The target, a DUF6966 domain-containing protein from Gammaproteobacteria: MKNVTLLISEIEKIIELLVSVGETNWVGSFNNFRQKLDSTNAENLETLRSEILRVYGGMGSFSDLVLYEQGQPMIKENQKLDELRTELFRILNDR

The starting binder, a nanobody: QVQLQESGGGLVQPGGSLRLSCAASGFTISDSVMYWVRQAPEKGLEWVSTIIDFDDATYYKDSVKGRFTVSRDNAKNTLYLQMNSLKPEDAAQYYCATGGNNLNNLDYRGQGTQVTVSS

Here is the predicted structure of the unmutated complex.
């Protein structure tokens, strides 16, 4: 992980989008990641990177999240979500 | 039982200030993501501000940044919204809320408090 500041910045953008649409289930997870990143050292960073990467796998994962309003996908918000989670994934994999 | 009760609304002139309060009971406000949302006549619910659990990070709708400040007093279990430089477009019923998976399905919301801005 080359830049913890960049990782924190991307996570904050994700939180901002999620709160703006009322998606509270993932806000807690990403806020917890942000808090841990603020206090992490080099020894803990790889463990934390692995924890964050796990949100991309499995059923009901962050990769599967779709933002809805009254049963309809929110087009712009989901496009932004796709951009943000793609960029986060890239940052997490850029050792 | 979880309850939220908003207060502090009223009539102000453009440029004026109001401070809204949201008294919570039945849960700990510092353990929850808390919202301020508003609804103008014939409009849907609009996100205004959020304060994150534990570390008090705050987020705002762009049109209120710099004018509104969300905060909480954990000892009183009370959420606040300081509204400065109020504009006619801020007039709405304001609600505090928590939980849910989108703005229309927040788990808990109070009865609201009315903010009216006369021009």
């Amino acid at each position: 992980m080359k830049n913890v500041t960049l990782l924190i910045s991307e996570i904050e953008k994700i939180i901002e989008l999620l709160v703006s649409v009322g998606e509270t289930n993932w806000v807690g997870s990403f806020n917890n990641f942000r808090q841990k990143l603020d206090s992490t050292n080099a020894e803990n960073l790889e463990t934390l990177r692995s924890e964050i990467l796990r949100v991309y796998g499995g059923m009901g994962s962050f990769s599967d999240l779709v933002l809805y309003e009254q049963g309809q996908p929110m087009i712009k918000e989901n496009q932004k979500l796709d951009e943000l989670r793609t960029e986060l994934f890239r940052i997490l994999n850029d050792r | 039982q979880v309850q939220l009760q908003e207060s502090g609304g009223g009539l102000v002139q453009p440029g004026g200030s109001l401070r809204l309060s949201c008294a919570a009971s039945g849960f700990t406000i510092s353990d929850s993501v808390m919202y301020w949302v508003r609804q103008a006549p014939e409009k849907g619910l609009e996100w205004v501000s959020t304060i994150i659990d534990f570390d008090d990070a705050t987020y705002y709708k762009d049109s209120v940044k710099g004018r509104f400040t969300v905060s909480r007093d954990n000892a009183k279990n009370t959420l606040y919204l300081q509204m400065n430089s109020l504009k006619p477009e801020d007039a709405a019923q304001y609600y505090c809320a928590t939980g849910g998976n989108n703005l229309n399905n927040l788990d808990y919301r109070g009865q609201g408090t009315q903010v009216t801005v006369s021009s």

The site is largely helical. It offers nonpolar Ile15 and Val19, charged Glu16 and Arg34, and accessible backbone from Val21 to Thr24. Numbering runs sequentially along each chain, without an antibody scheme.

All structures and binding effects here are computed, and none is measured. Each trial mutates the best binder so far, called the reference.

Trial 1 is Ile52Val + Leu103His. In CDR2, Ile52 rests against target Asn31. In CDR3, Leu103 contacts target Val21 and Gly22 and shares a backbone hydrogen bond with Val21. With this pair, the predicted hold on the target loosens. The variant cannot be placed reliably; reduced nonpolar contact is one possible cause.

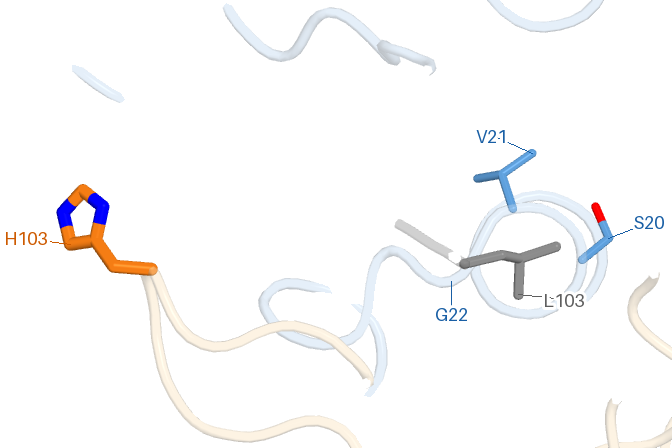
Leu103His overlaid on the earlier pose, with the old side chain gray, the new one orange, and target Ser20, Val21 and Gly22 blue. Throughout, dashed lines are the polar contacts of just the one model drawn; only those that persist from model to model count as bonds in the text.

Trial 2 is Ile52Leu + Asp53Pro. Both CDR2 residues meet target Asn31, Asp53 only faintly. The variant is expected to surpass the reference, and replaces it. Leu52 brushes target Ile15, Val19, Val27, Asn31 and Arg34, and Pro53 grazes Asn31 and Gln35, while binder Tyr35 loses its hydrogen bond to the target's Val19 backbone. Leucine may fit better, or proline may stiffen the loop.

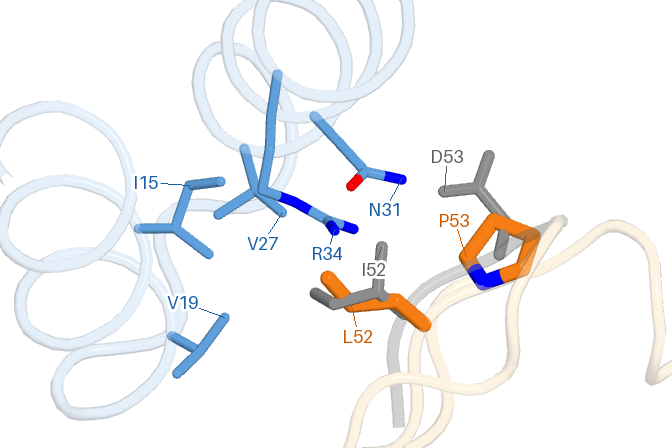
Ile52Leu + Asp53Pro beside target Ile15, Val19, Val27, Asn31 and Arg34.

Trial 3 is Tyr59Thr + Leu103Gly. Tyr59 of CDR2 lies across target Ile15, Glu16 and Val19, while Leu103 covers target Val21 and Gly22. Should both be adopted, the target is predicted to be held far more weakly. No dependable complex emerges. Shrinking both side chains probably strips packing from separate patches.

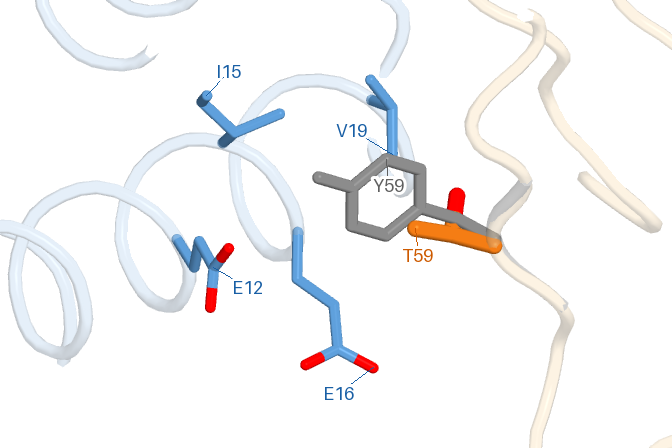
Tyr59Thr overlaid on the earlier pose, near target Ile15, Glu16 and Val19.

Trial 4 is Leu52Trp + Asp55Tyr. Leu52 sits lightly among target residues including Ile15 and Asn31, and Asp55, also in CDR2, forms a salt bridge with target Arg34. The computed outcome is strongly negative for binding. The new contacts are uncertain, but tyrosine gives up the charge and tryptophan may be too bulky.

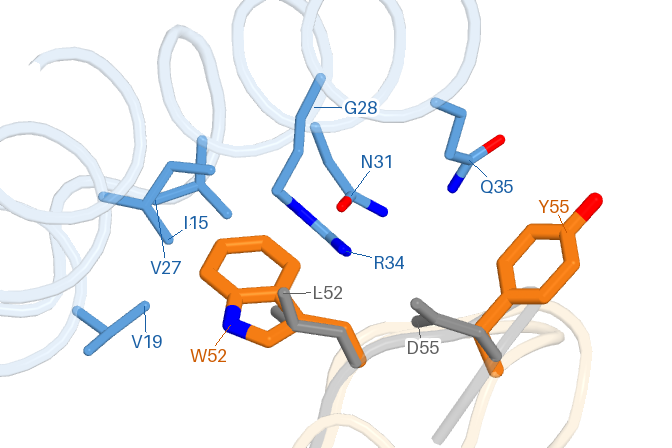
Leu52Trp + Asp55Tyr overlaid on the earlier pose, near target Ile15, Val27, Asn31 and Arg34.

For trial 5, consider Asn101Leu + Asn102Gln in CDR3. Asn101 skims target Gly22 through Asn25, and Asn102 bonds backbone to backbone with target Gly22. Predicted affinity is lowered. The geometry is unresolved, though new side chains could disturb a backbone bond by reshaping the loop.

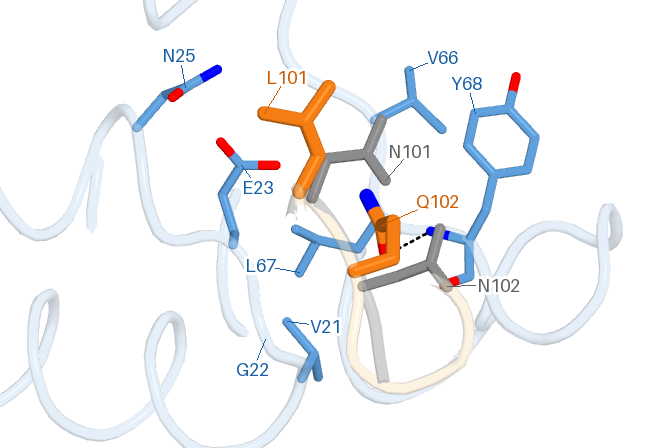
Asn101Leu + Asn102Gln with target Val21, Gly22, Glu23, Asn25 and Tyr68.

Trial 6 is Gly100Lys, at a CDR3 glycine whose backbone hydrogen-bonds to target Thr24. The prediction is a large setback, with no trustworthy placement of the binder. This close approach probably needs glycine's small size or its unusual backbone angles.

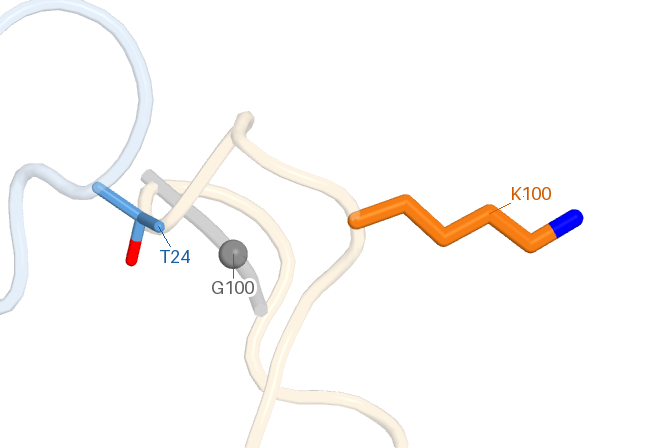
Gly100Lys overlaid on the earlier pose, beside target Thr24.

Trial 7 is Tyr35Thr in CDR1, where the tyrosine leans on target Val19 and Gly22. With this mutation, the modelled hold tightens greatly, and the variant becomes the reference. Thr35 makes no consistent target contact, so contacts alone do not explain the gain. Perhaps removing the ring lets neighbouring residues settle better.

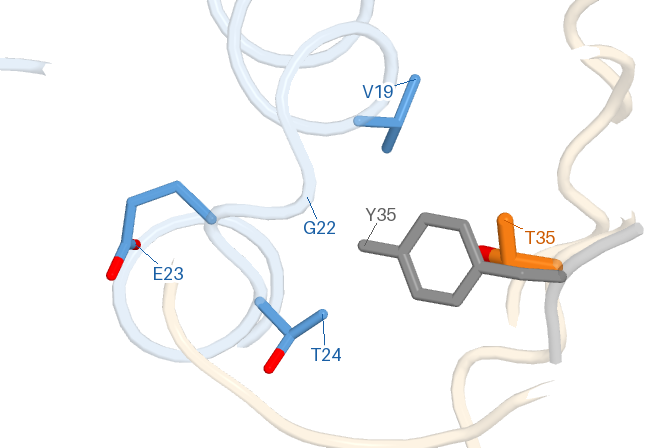
Tyr35Thr near target Val19, Gly22, Glu23 and Thr24.

Trial 8 is Tyr59Leu + Gly99Ala. Tyr59 spans target Ile15, Glu16 and Val19, and Gly99 of CDR3 just reaches target Thr24. The variant is expected to fall far short of the reference. Its arrangement is uncertain. Leucine may poorly replace a flat ring, or the added methyl may crowd CDR3.

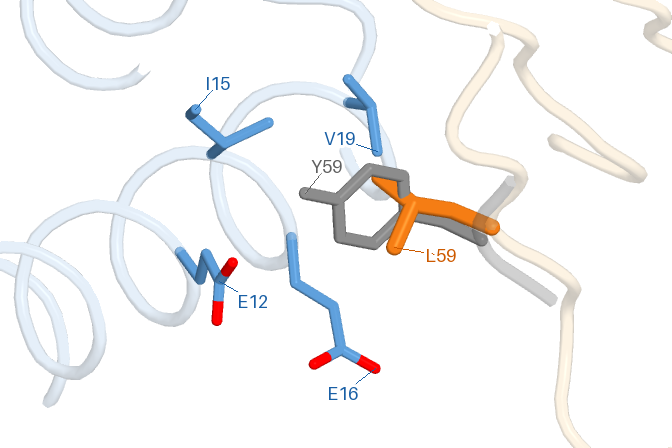
Tyr59Leu with target Glu12, Ile15, Glu16 and Val19.

Trial 9 is Phe54Thr + Asp55Thr in CDR2. Phe54 rests on target Gln35, and Asp55 pairs with target Arg34. Should these be adopted, a much weaker hold is predicted. No reliable structure results, but threonine supplies neither an aromatic face nor a negative charge, and either loss could matter.

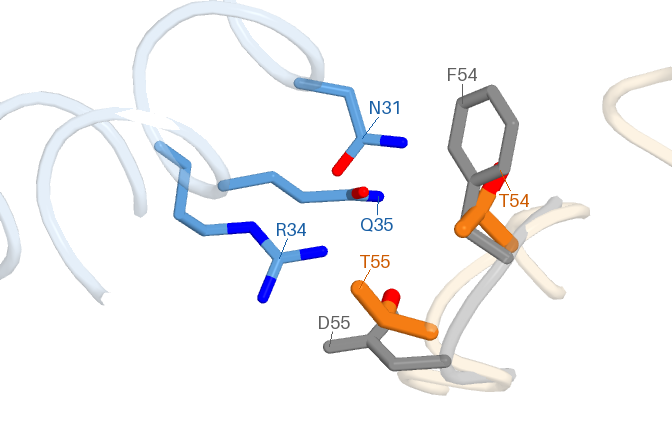
Phe54Thr + Asp55Thr overlaid on the earlier pose, near target Asn31, Arg34 and Gln35.

Trial 10 is Asp55Tyr + Leu103Ile, changing the partner of target Arg34 and the residue covering target Val21 and Gly22. Computed against the reference, the outcome is strongly negative. Ile103 keeps leucine's contacts. Tyr55 hydrogen-bonds to target Asn31 and lies against it and Arg34, but the salt bridge is gone. That loss is the likelier cause, although isoleucine's effect is not isolated.

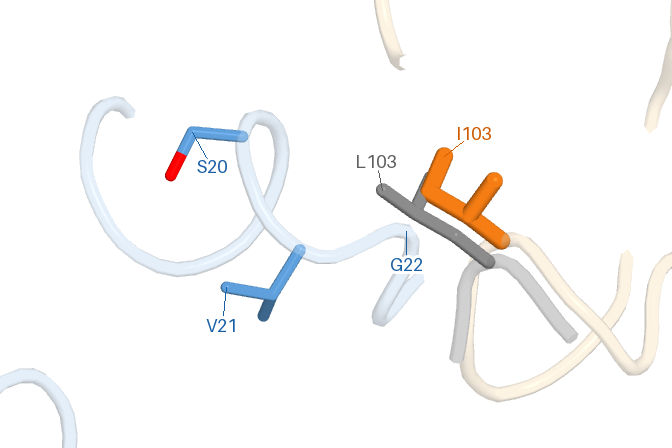
Leu103Ile beside target Ser20, Val21 and Gly22.

For trial 11, consider Gly99Asn + Asn104Arg in CDR3. Gly99 grazes target Thr24, and Asn104 contacts target Gln70. Predicted affinity is sharply lowered. Asn99 still grazes Thr24, Arg104 finds no stable partner, and binder Phe54 loses its packing against target Gln35. Either larger side chain may shift how the binder sits.

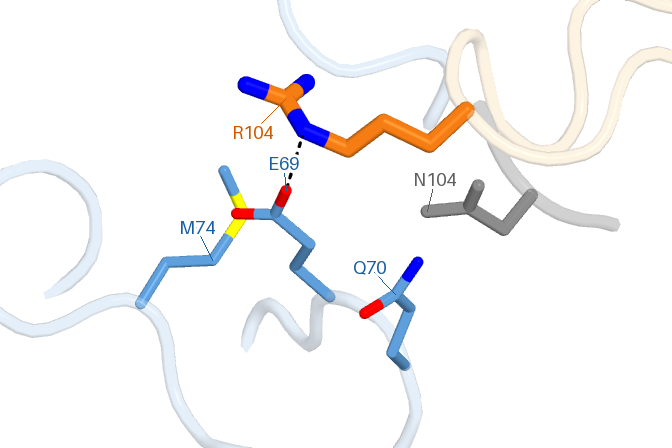
Asn104Arg near target Glu69, Gln70 and Met74.

Trial 12 is Leu103Asp alone, replacing the leucine on target Val21 and Gly22. In the prediction, this is a setback. Asp103 instead meets target Tyr68 and hydrogen-bonds to the backbone of Gln70 and Gly71. Binder Gly100 and Asn102 lose their backbone-to-backbone bonds with target Thr24 and Gly22. A nonpolar residue here seems to keep CDR3 aligned.

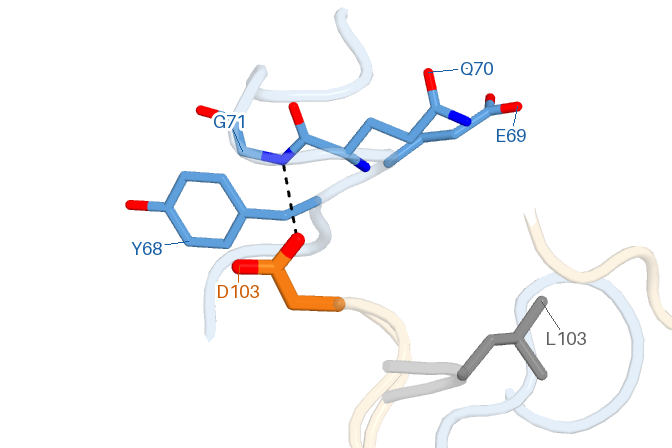
Leu103Asp, with the old binder overlaid on the new pose, near target Tyr68, Gln70 and Gly71.

Trial 13 is Tyr59Arg + Asn101Ser. Tyr59 covers target Ile15, Glu16 and Val19, while Asn101 brushes the target loop around Gly22. With these mutations, the modelled hold loosens greatly, and the binder's position is unclear. Arginine could in principle pair with target Glu16, but may cover the nonpolar surface less well than a ring.

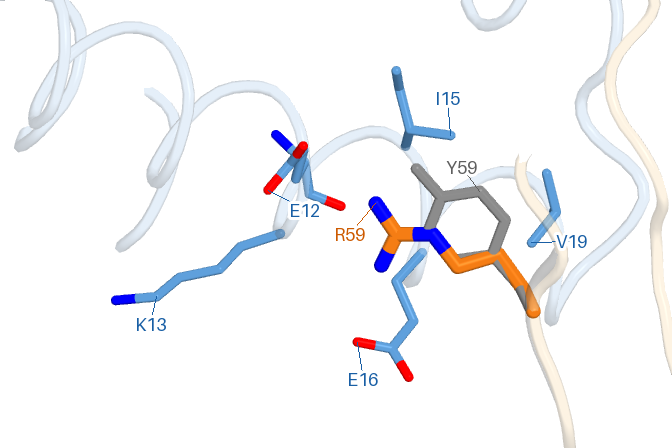
Tyr59Arg overlaid on the earlier pose, near target Glu12, Ile15, Glu16 and Val19.

Trial 14 is Val33Ile + Asn104Gly. Val33 of CDR1 touches target Val27, and Asn104 touches target Gln70. The variant is expected to bind better than the reference, and is carried forward. Ile33 stays on Val27, while Gly104 has no lasting contact. The extra carbon may improve nonpolar packing, or glycine may relax CDR3.

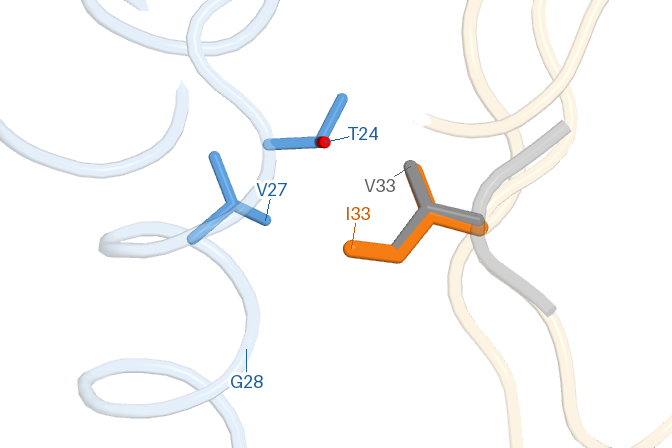
Val33Ile beside target Thr24, Val27 and Gly28.

Trial 15 is Phe54Tyr + Asn101Lys. Phe54 lies on target Gln35, and Asn101 skims target Val21 through Asn25. Should both be adopted, the predicted hold is about equally tight, so the reference stays. Tyr54 keeps the Gln35 contact, and Lys101 grazes target Gly22 and Glu23. Retaining the ring and altering a peripheral side chain plausibly changes little.

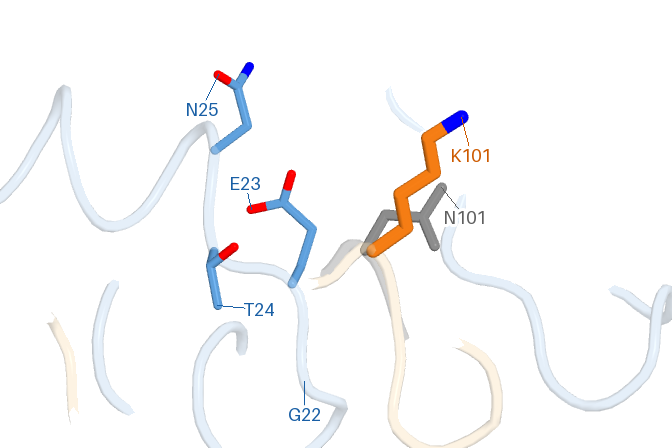
Asn101Lys near target Gly22, Glu23, Thr24 and Asn25.

Trial 16 is Gly99Ser, at the glycine lightly touching target Thr24. The computed outcome is negative for binding. Ser99 presses against Thr24 and bonds to it through its own backbone, but binder Gly100 and Asn102 lose their hydrogen bonds to target Thr24 and Gly22. The local gain apparently disrupts the rest of the loop.

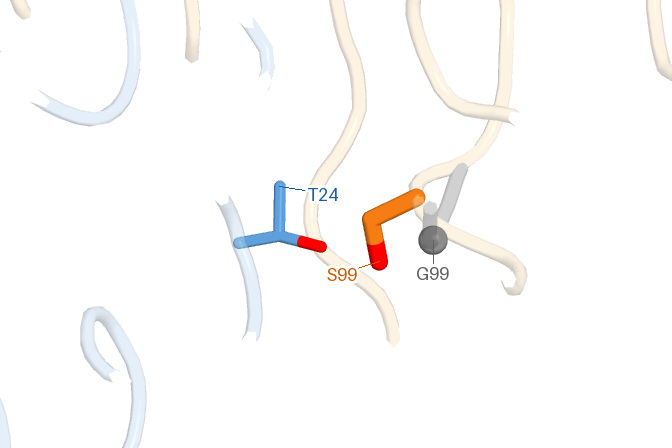
Gly99Ser beside target Thr24.

The best design comes from trial 14. It carries Val33Ile + Tyr35Thr + Ile52Leu + Asp53Pro + Asn104Gly and is predicted to bind far better than the start, with a confidently modelled interface.

Its sequence: QVQLQESGGGLVQPGGSLRLSCAASGFTISDSIMTWVRQAPEKGLEWVSTILPFDDATYYKDSVKGRFTVSRDNAKNTLYLQMNSLKPEDAAQYYCATGGNNLGNLDYRGQGTQVTVSS

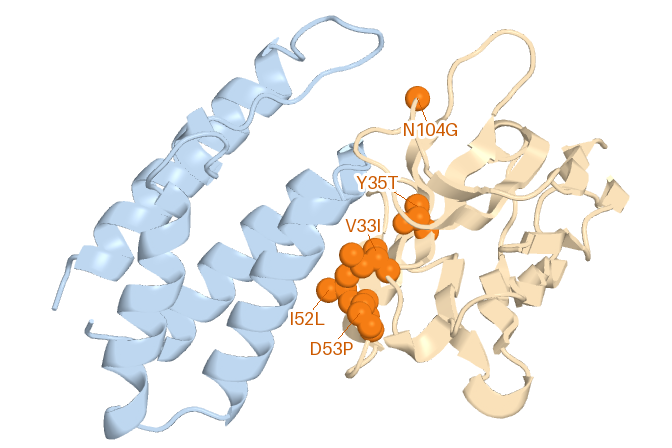
The final complex, with the target pale blue, the binder pale orange and side chains that differ from the start as orange spheres.

Against this target, the predictions favor nonpolar cover for the helices: binder Ile33 on target Val27, Leu52 on target Ile15 and Asn31, and Trp47, Thr50 and Tyr59 around target Val19. Binder position 54 accepts phenylalanine or tyrosine, while position 35 does much better with small threonine than with tyrosine. Binder Asp55 and Lys65 supply charges opposite to target Arg34 and Glu16.

They also favor a CDR3 whose backbone at 100, 102 and 103 bonds to target Thr24, Gly22 and Val21, with glycine at 99 and 100 and leucine at 103. Single mutations argue against enlarging those glycines or placing an acid at 103. Paired mutations suggest, less directly, avoiding loss of the charge at 55 or the ring at 59.